# Editing a nanobody against emfourin

An arginine stands out among the acidic and small nonpolar residues on one face of emfourin, a protealysin inhibitor from Janibacter. That face is the target of a 119-residue nanobody.

Target sequence: MGVTPAGEGGAPDPAREQPEPVDGAADAALRLTRTGGVAGLTRTRELTLGELPEPDARAFRSLIEGPQLPRLADEAPPRPDAFCYGLSCERPELDVQVPEAALPQATRRLFERTLRREG

Starting nanobody: QVQLVESGGGLVQAGGTLKLSCAASGSISRIFTMAWYRQAPGKQRELVASITSFGSTSYADSVKGRFTISKDNAENTLYLRMNSLKPEDTAVYYCKAFQFRDYGAETYWGQGTQVTVSS

Backbone model:
């Protein structure tokens, strides 16, 4: 039986990200993707929250910081020929895929107008 | 893989100016945002300024009007010009790059450069 040395005084890691809420998700990078549907096309938009109208940015912050999307992703099976939405976020870190049918109507509308806006 | 190397830190009198550089190399074509963070002794790392690949910038309130973030796309170098420096700007300054991947996202940090502002 040997004692494994603890990693006391482990390697300095100044590049290691520390847990900190700093200037929020306001300028965090966000990617919204829609896949599937009858045509099977993919549409993607990459943006920061600061590019969005204030009400939409608030709605995205609520979705990103809350538990709703991860819960929906776990509970809903994909449906053939229906859209599936992906949302990835830099701060906080989030990467979820949610079928269209699982989304509340307000959230689906938010995603659709966001995808349409820079197009 | 993205590698980030900061330079330009040092000791400067209050009211002075410094220009920080962050050279990015490696698989850099997909970088979506770059940013400067700082960490003072005993404090959490905080966002100072960010810039998107499209040139949109954002600043912490504490540095607005004094600091300017910019990026030279030809040299893949991020800059932070710091004017009117104050002792409270003393910190290790870190360069960050963020990119989306096919799944998820990746964040890269530099090793940091010390800025010390004396009275």
């Amino acid at each position: 039986m040997g004692v494994t040395p603890a990693g006391e005084g482990g390697a300095p890691d100044p590049a290691r990200e520390q847990p900190e809420p700093v200037d929020g998700a306001a300028d965090a990078a966000l990617r919204l993707t829609r896949t599937g549907g009858v045509a099977g096309l993919t549409r993607t938009r990459e943006l920061t929250l600061g590019e969005l109208p204030e009400p939409d940015a608030r709605a995205f912050r609520s979705l990103i910081e809350g538990p709703q999307l991860p819960r929906l992703a776990d509970e809903a099976p994909p449906r053939p020929d229906a859209f599936c939405y992906g949302l990835s976020c830099e701060r906080p870190e989030l990467d979820v895929q949610v079928p269209e049918a699982a989304l509340p109507q307000a959230t689906r509308r938010l995603f659709e107008r966001t995808l349409r806006r820079e197009g | 893989q993205v590698q980030l190397v900061e330079s330009g830190g040092g000791l400067v009198q209050a009211g002075g100016t410094l220009k920080l550089s962050c050279a990015a190399s490696g698989s850099i074509s997909r970088i979506f945002t770059m940013a400067w963070y700082r960490q003072a002794p005993g404090k959490q790392r905080e966002l100072v300024a960010s810039i998107t690949s499209f040139g949109s910038t954002s600043y912490a309130d504490s540095v607005k009007g004094r600091f300017t973030i910019s990026k030279d796309n030809a040299e893949n170098t991020l800059y932070l010009r710091m004017n009117s420096l104050k002792p409270e700007d003393t910190a290790v300054y870190y360069c960050k790059a963020f990119q989306f991947r096919d799944y998820g996202a990746e964040t890269y940090w530099g090793q940091g450069t010390q800025v010390t502002v004396s009275s």

Every structure and binding effect here is computed, with none measured. Numbering runs sequentially along each chain, without an antibody scheme.

The arginine is the target's Arg31. Initially, the binder's Phe32 (CDR1), Phe98 and Phe100 (CDR3) cover the nearby surface, and its Lys96 pairs with the target's Glu90. Each design edits the best design so far, and only improvements are carried forward.

## S58R, F100D, R101L

Problem: Rate these edits for predicted binding.

Solution: Harmful, most likely. In the binder, Ser58 (CDR2) hydrogen-bonds to the target's Asp27, Phe100 rests against its Ala29, Leu30, Arg31, Glu46 and Ser88, and Arg101 makes a backbone hydrogen bond to its Arg31. The edited binder has no reliable placement, and the blame cannot be divided.

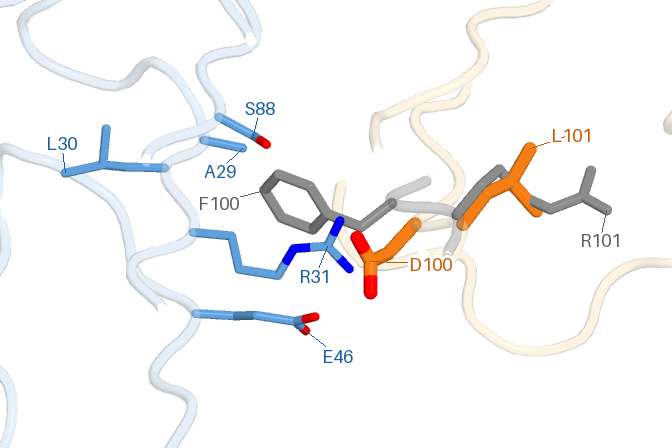
F100D and R101L overlaid on the earlier pose near Arg31 and Glu46, with old side chains gray, new ones orange and target residues blue. Here and below, any dashes link polar atoms that lie close in one sampled model; the discussion ignores those that don't recur across predictions.

## K96R, F100Y, G104P

Problem: What do these CDR3 edits do to predicted affinity?

Solution: They lower it. The binder's Lys96 salt bridge, Phe100 packing and Gly104 backbone bond to the target's Asp95 are all at stake, and no dependable pose emerges. Proline lacks a backbone NH and restricts the loop, but any edit could be responsible.

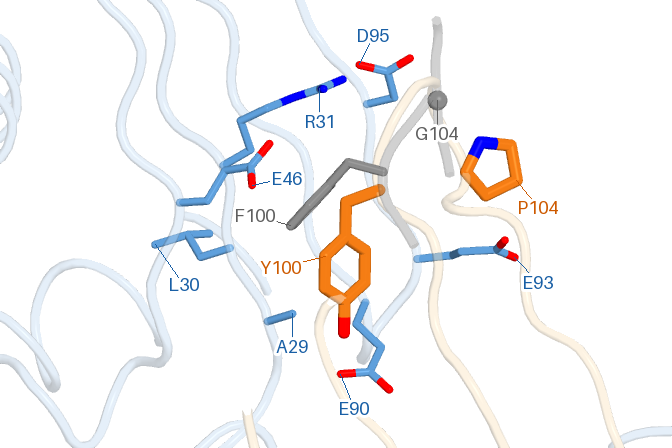
F100Y and G104P overlaid on the earlier pose near the target's Arg31 and Asp95.

## F54R, D102E, E106A

Problem: A colleague expects this design to bind more poorly. Do the predictions agree?

Solution: No, it is predicted to bind more strongly and becomes the best design so far. In CDR2, Phe54 has no lasting contact, whereas Arg54 forms a salt bridge with the target's Glu51 and a hydrogen bond to its Glu46 backbone. The binder's position 102 still grazes the target's Arg31, and 106 stays unengaged.

The pose shifts, parting the binder's Arg30 from the like-charged Arg31 and breaking Ser58's bond to the target's Asp27. Arg54 plausibly drives the gain, though this design does not isolate it.

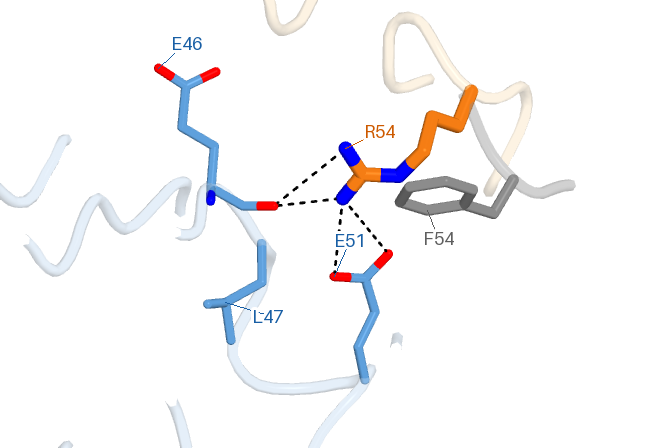
F54R beside the target's Glu46, Leu47 and Glu51.

## F98R

Problem: Does this edit improve or worsen predicted binding?

Solution: It worsens it greatly. Phe98 lies against the target's Ala29 and Glu90, and with arginine the model cannot place the binder convincingly. Despite the nearby acid, this spot seems to need the ring's packing more than a charge.

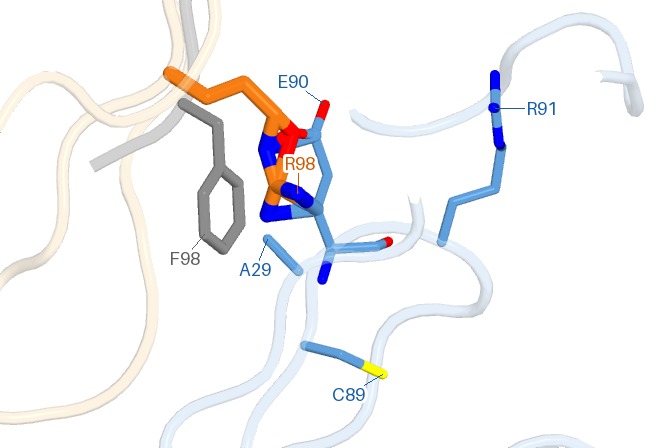
F98R near the target's Ala29, Glu90 and Arg91.

## S50N, S58R, F98M

Problem: How would you rate this combination?

Solution: Very harmful to predicted binding. In CDR2, Ser50 now hydrogen-bonds to the target's Asp27 and Ser58 touches it. Larger residues may crowd that spot, while methionine lacks Phe98's flat face. No trustworthy pose remains to distinguish these explanations.

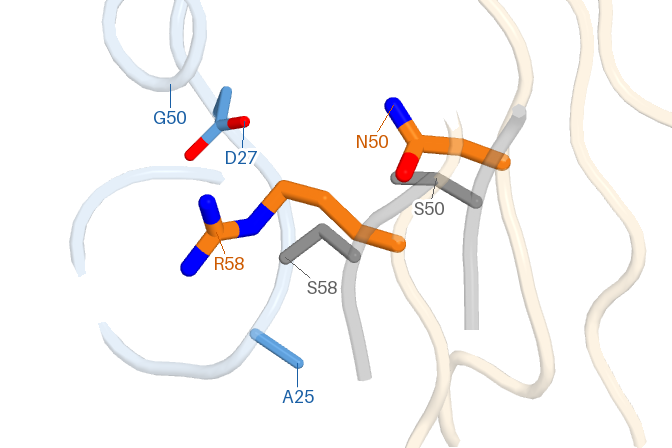
S58R and S50N near the target's Ala25, Asp27 and Gly50.

## F100K

Problem: Tell me what this edit does to affinity.

Solution: It sharply lowers predicted affinity, leaving the placement uncertain. A slender lysine probably cannot replace the ring's broad contact across the target's Ala29, Leu30, Arg31, Glu46 and Ser88.

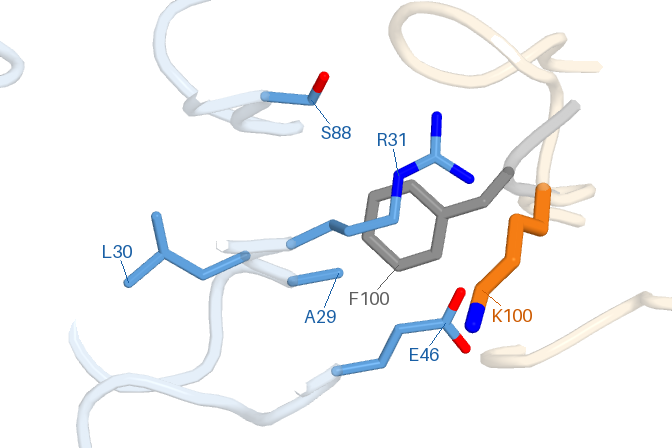
F100K overlaid on the earlier pose near the target's Leu30, Arg31 and Glu46.

## R54I, F98D, F100W

Problem: Is a colleague right to expect weaker binding here?

Solution: Yes, predicted binding is far weaker, with no settled pose. Isoleucine cannot keep Arg54's salt bridge, aspartate brings negative charge to a position beside the target's Glu90, and tryptophan enlarges the ring at 100. Each could contribute.

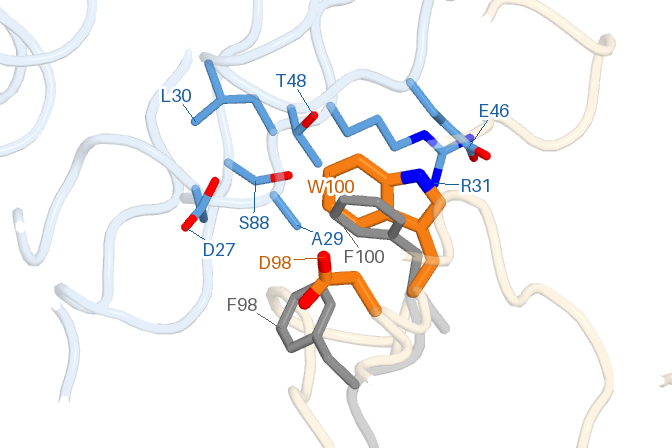
F100W and F98D near the target's Ala29, Arg31 and Glu46.

## K96Q

Problem: Is predicted binding better or worse with this edit?

Solution: Worse. Lys96 forms a salt bridge with the target's Glu90, while Gln96 makes only a hydrogen bond. The charge pair seems worth having, even near the target's positive Arg91. As the pose shifts, the binder's framework Gln44 meets the target's Gln18, without making up the loss.

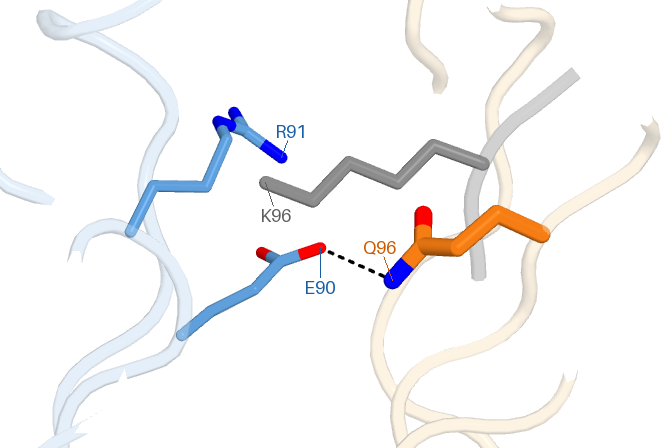
K96Q beside the target's Glu90 and Arg91.

## T52V, F98L, E102D

Problem: Rate these edits as a change to binding.

Solution: Strongly harmful, the model predicts, and it finds no credible pose. The binder's Thr52 and Glu102 only brush the target's Thr48 and Arg31, respectively. Suspicion therefore falls on losing the Phe98 ring, though that is unproven.

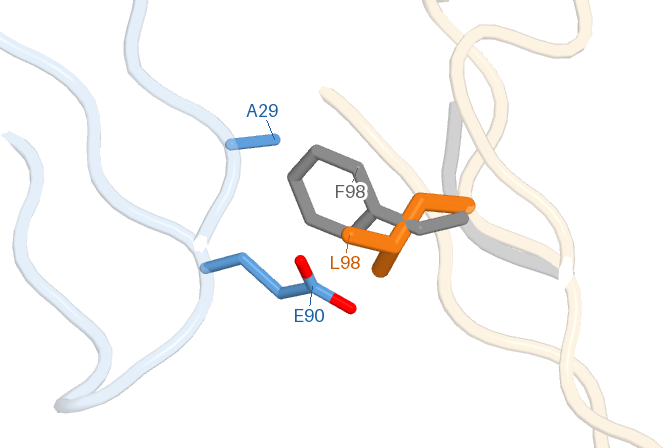
F98L overlaid on the earlier pose beside the target's Ala29 and Glu90.

## F32L, T33S, R54F

Problem: What happens to predicted affinity with these edits?

Solution: It falls steeply, and the pose becomes unreliable. Phe32 nestles against the target's Ala29, Glu46 and Leu47, while Thr33 skims its Ala29 and Glu90. Shrinking both may loosen the fit, but Arg54's charge disappears too.

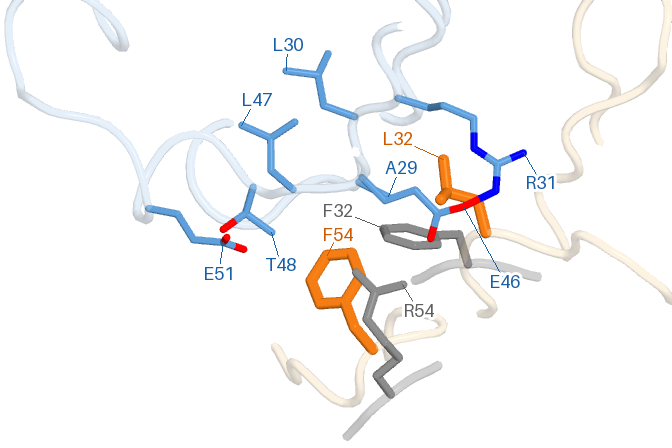
F32L and R54F near the target's Ala29, Glu46, Leu47 and Glu51.

## S56N, F98V, F100Y

Problem: A colleague thinks this design binds more poorly. Is that the prediction?

Solution: Yes, by a wide margin, and no clear pose survives. Ser56 in CDR2 has no regular contact to lose, so the likelier causes are the smaller side chain at 98 and the added hydroxyl at 100.

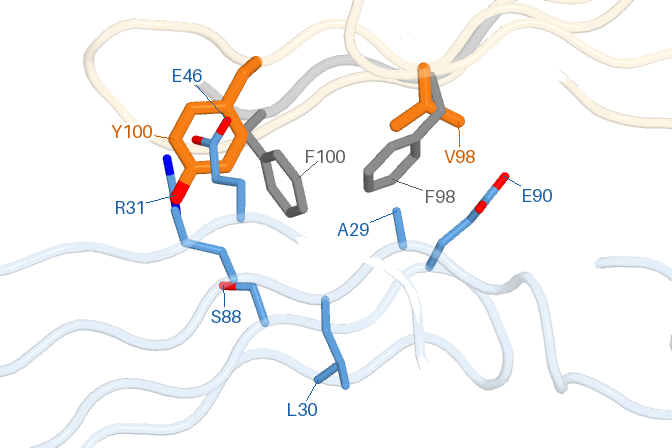
F100Y and F98V overlaid on the earlier pose near the target's Ala29, Arg31 and Glu90.

## S56R

Problem: Does this edit help or hurt predicted binding?

Solution: It helps, giving the best design so far. Where serine is idle, Arg56 forms a salt bridge with the target's Asp27, hydrogen-bonds to its Gly50 backbone and lies along Gly50 and Glu51. A long, positive side chain appears well suited to this acidic patch. The pose also adjusts, bringing the binder's framework Leu47 against the target's Ala25.

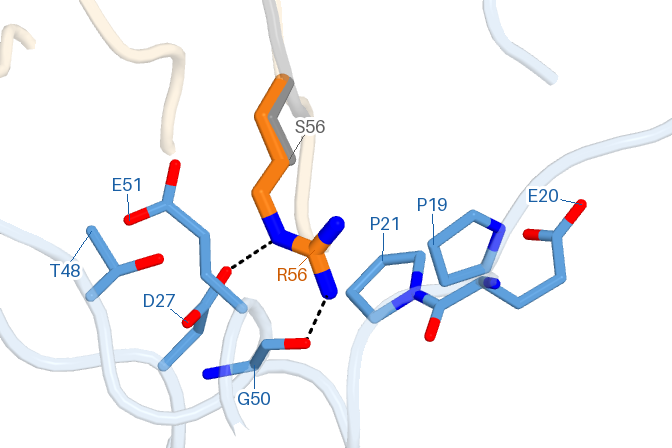
S56R near the target's Asp27, Gly50 and Glu51, with the old binder overlaid on the new pose.

## R101L

Problem: Rate this edit for predicted binding.

Solution: Harmful, most likely. The pose moves, but leucine keeps Arg101's backbone hydrogen bond to the target's Arg31. The contacts do not explain the loss.

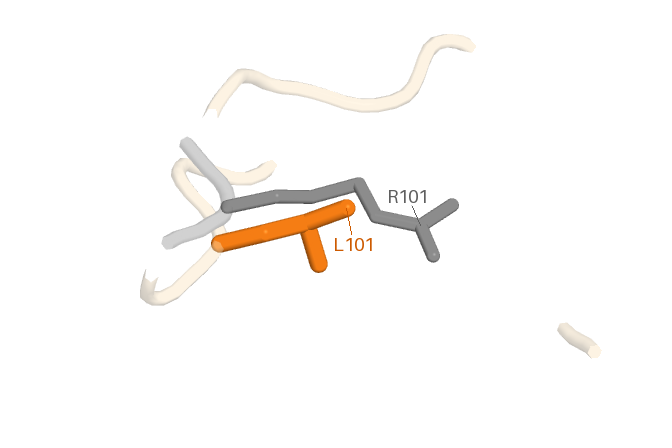
R101L, with the old binder overlaid on the new pose and no target residue close enough to draw.

## S29D, S53N, A105S

Problem: Tell me what these edits do to predicted affinity.

Solution: They raise it, and this becomes the best design so far. The binder's positions 29 (CDR1) and 53 (CDR2) have no persistent contact before or after, while Ser105 (CDR3) newly brushes the target's Asp95. The pose shifts and the binder's Leu47 leaves the target's Ala25. None of this clearly accounts for the gain.

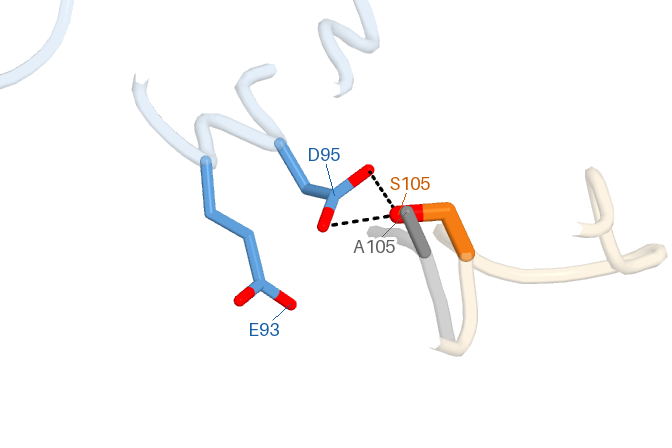
A105S near the target's Glu93 and Asp95, with the old binder overlaid on the new pose.

## R54F, R56S, S105A

Problem: Would you agree with a colleague who expects poorer binding?

Solution: Yes, it is predicted to be much poorer. Phe54 merely leans on the target's Glu51, and Ser56 gives up Arg56's hold on the target's Asp27, Thr48, Gly50 and Glu51. In the shifted pose, Ala105 makes a backbone bond with the target's Gly7 and Ser58 touches its Asp27. These seem poor substitutes for the arginines' salt bridges.

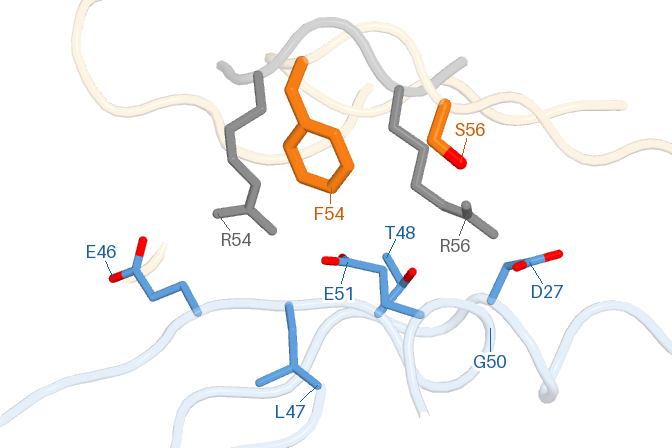
R56S and R54F near the target's Asp27, Thr48 and Glu51.

## F32Y, F100Y, G104F

Problem: Do these edits improve or worsen predicted binding?

Solution: They worsen it severely, leaving no convincing pose. The rings at 32 and 100 gain hydroxyls that may not fit. Gly104, whose backbone now bonds to the target's Arg31, gains bulk that could distort the loop. The effects cannot be separated.

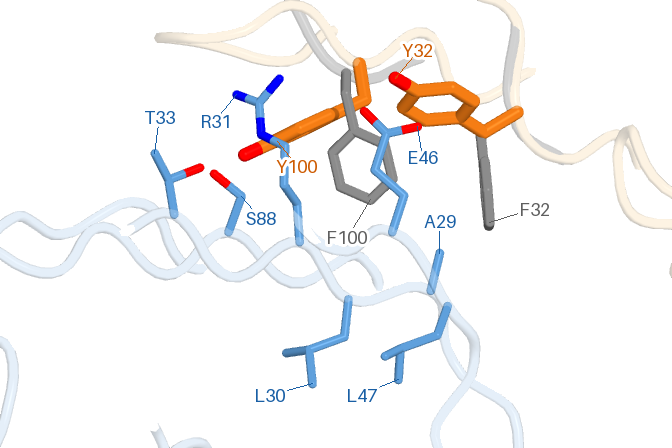
F100Y and F32Y overlaid on the earlier pose near the target's Ala29, Arg31 and Leu47.

## F98R, F100L, S105R

Problem: How do these edits rate?

Solution: Very harmful to predicted binding, with the placement left in doubt. Both CDR3 rings go, and Ser105, near the target's Asp95, becomes arginine. F98R is damaging alone, so this says little about the other edits.

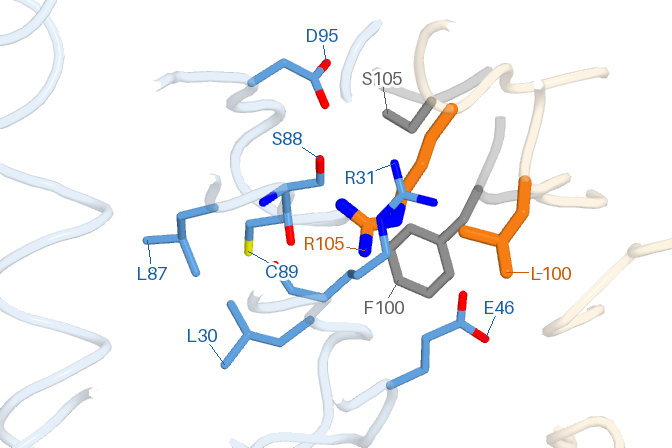
F100L and S105R overlaid on the earlier pose near the target's Arg31, Ser88 and Asp95.

## S105K

Problem: What does this edit do to predicted affinity?

Solution: It lowers it. Replacing serine's light touch on the target's Asp95, lysine forms a salt bridge with its Glu93, bonds to its Leu94 backbone and rests on Cys89. The binder's Gln44 also reaches the target's Val22. However, the shifted pose breaks Arg56's salt bridge to the target's Asp27 and separates Phe100 from its Ser88. These losses apparently outweigh the gains.

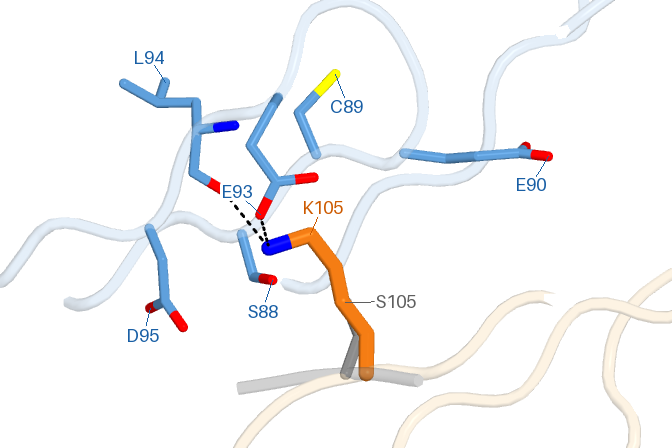
S105K near the target's Cys89, Glu93 and Leu94.

## What the target wants from a binder

The best design overall carries S29D, S53N, F54R, S56R, D102E, A105S and E106A. Its predicted binding is far better than the starting nanobody's, and its modelled interface is moderately confident.

Final sequence: QVQLVESGGGLVQAGGTLKLSCAASGSIDRIFTMAWYRQAPGKQRELVASITNRGRTSYADSVKGRFTISKDNAENTLYLRMNSLKPEDTAVYYCKAFQFREYGSATYWGQGTQVTVSS

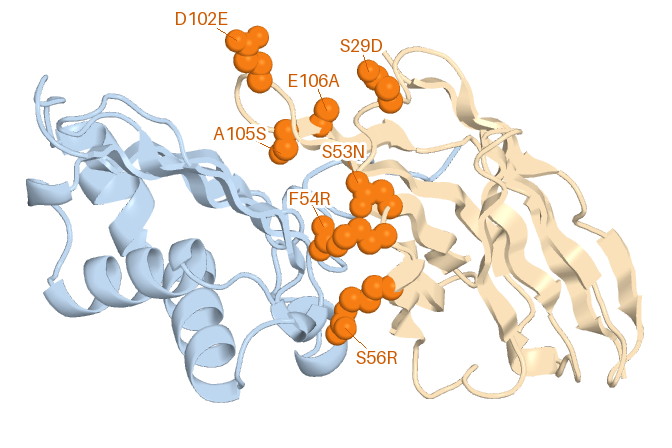
The final complex, with the target pale blue, the binder pale orange and side chains changed from the start as orange spheres.

The predictions favor a phenylalanine core at binder positions 32, 98 and 100, covering the target's Ala29 and its surroundings. Every design replacing one of these rings fares worse, although only F98R and F100K are tested alone.

Around that core, they favor positive side chains facing the target's acids: Arg54 at Glu51, Arg56 at Asp27 and Lys96 at Glu90. They also favor keeping Arg101 and, less certainly, Gly104, whose backbones bond to the target's Arg31.

They argue against putting charge in place of the CDR3 rings, and against lysine at 105, where a new salt bridge comes at the expense of established contacts.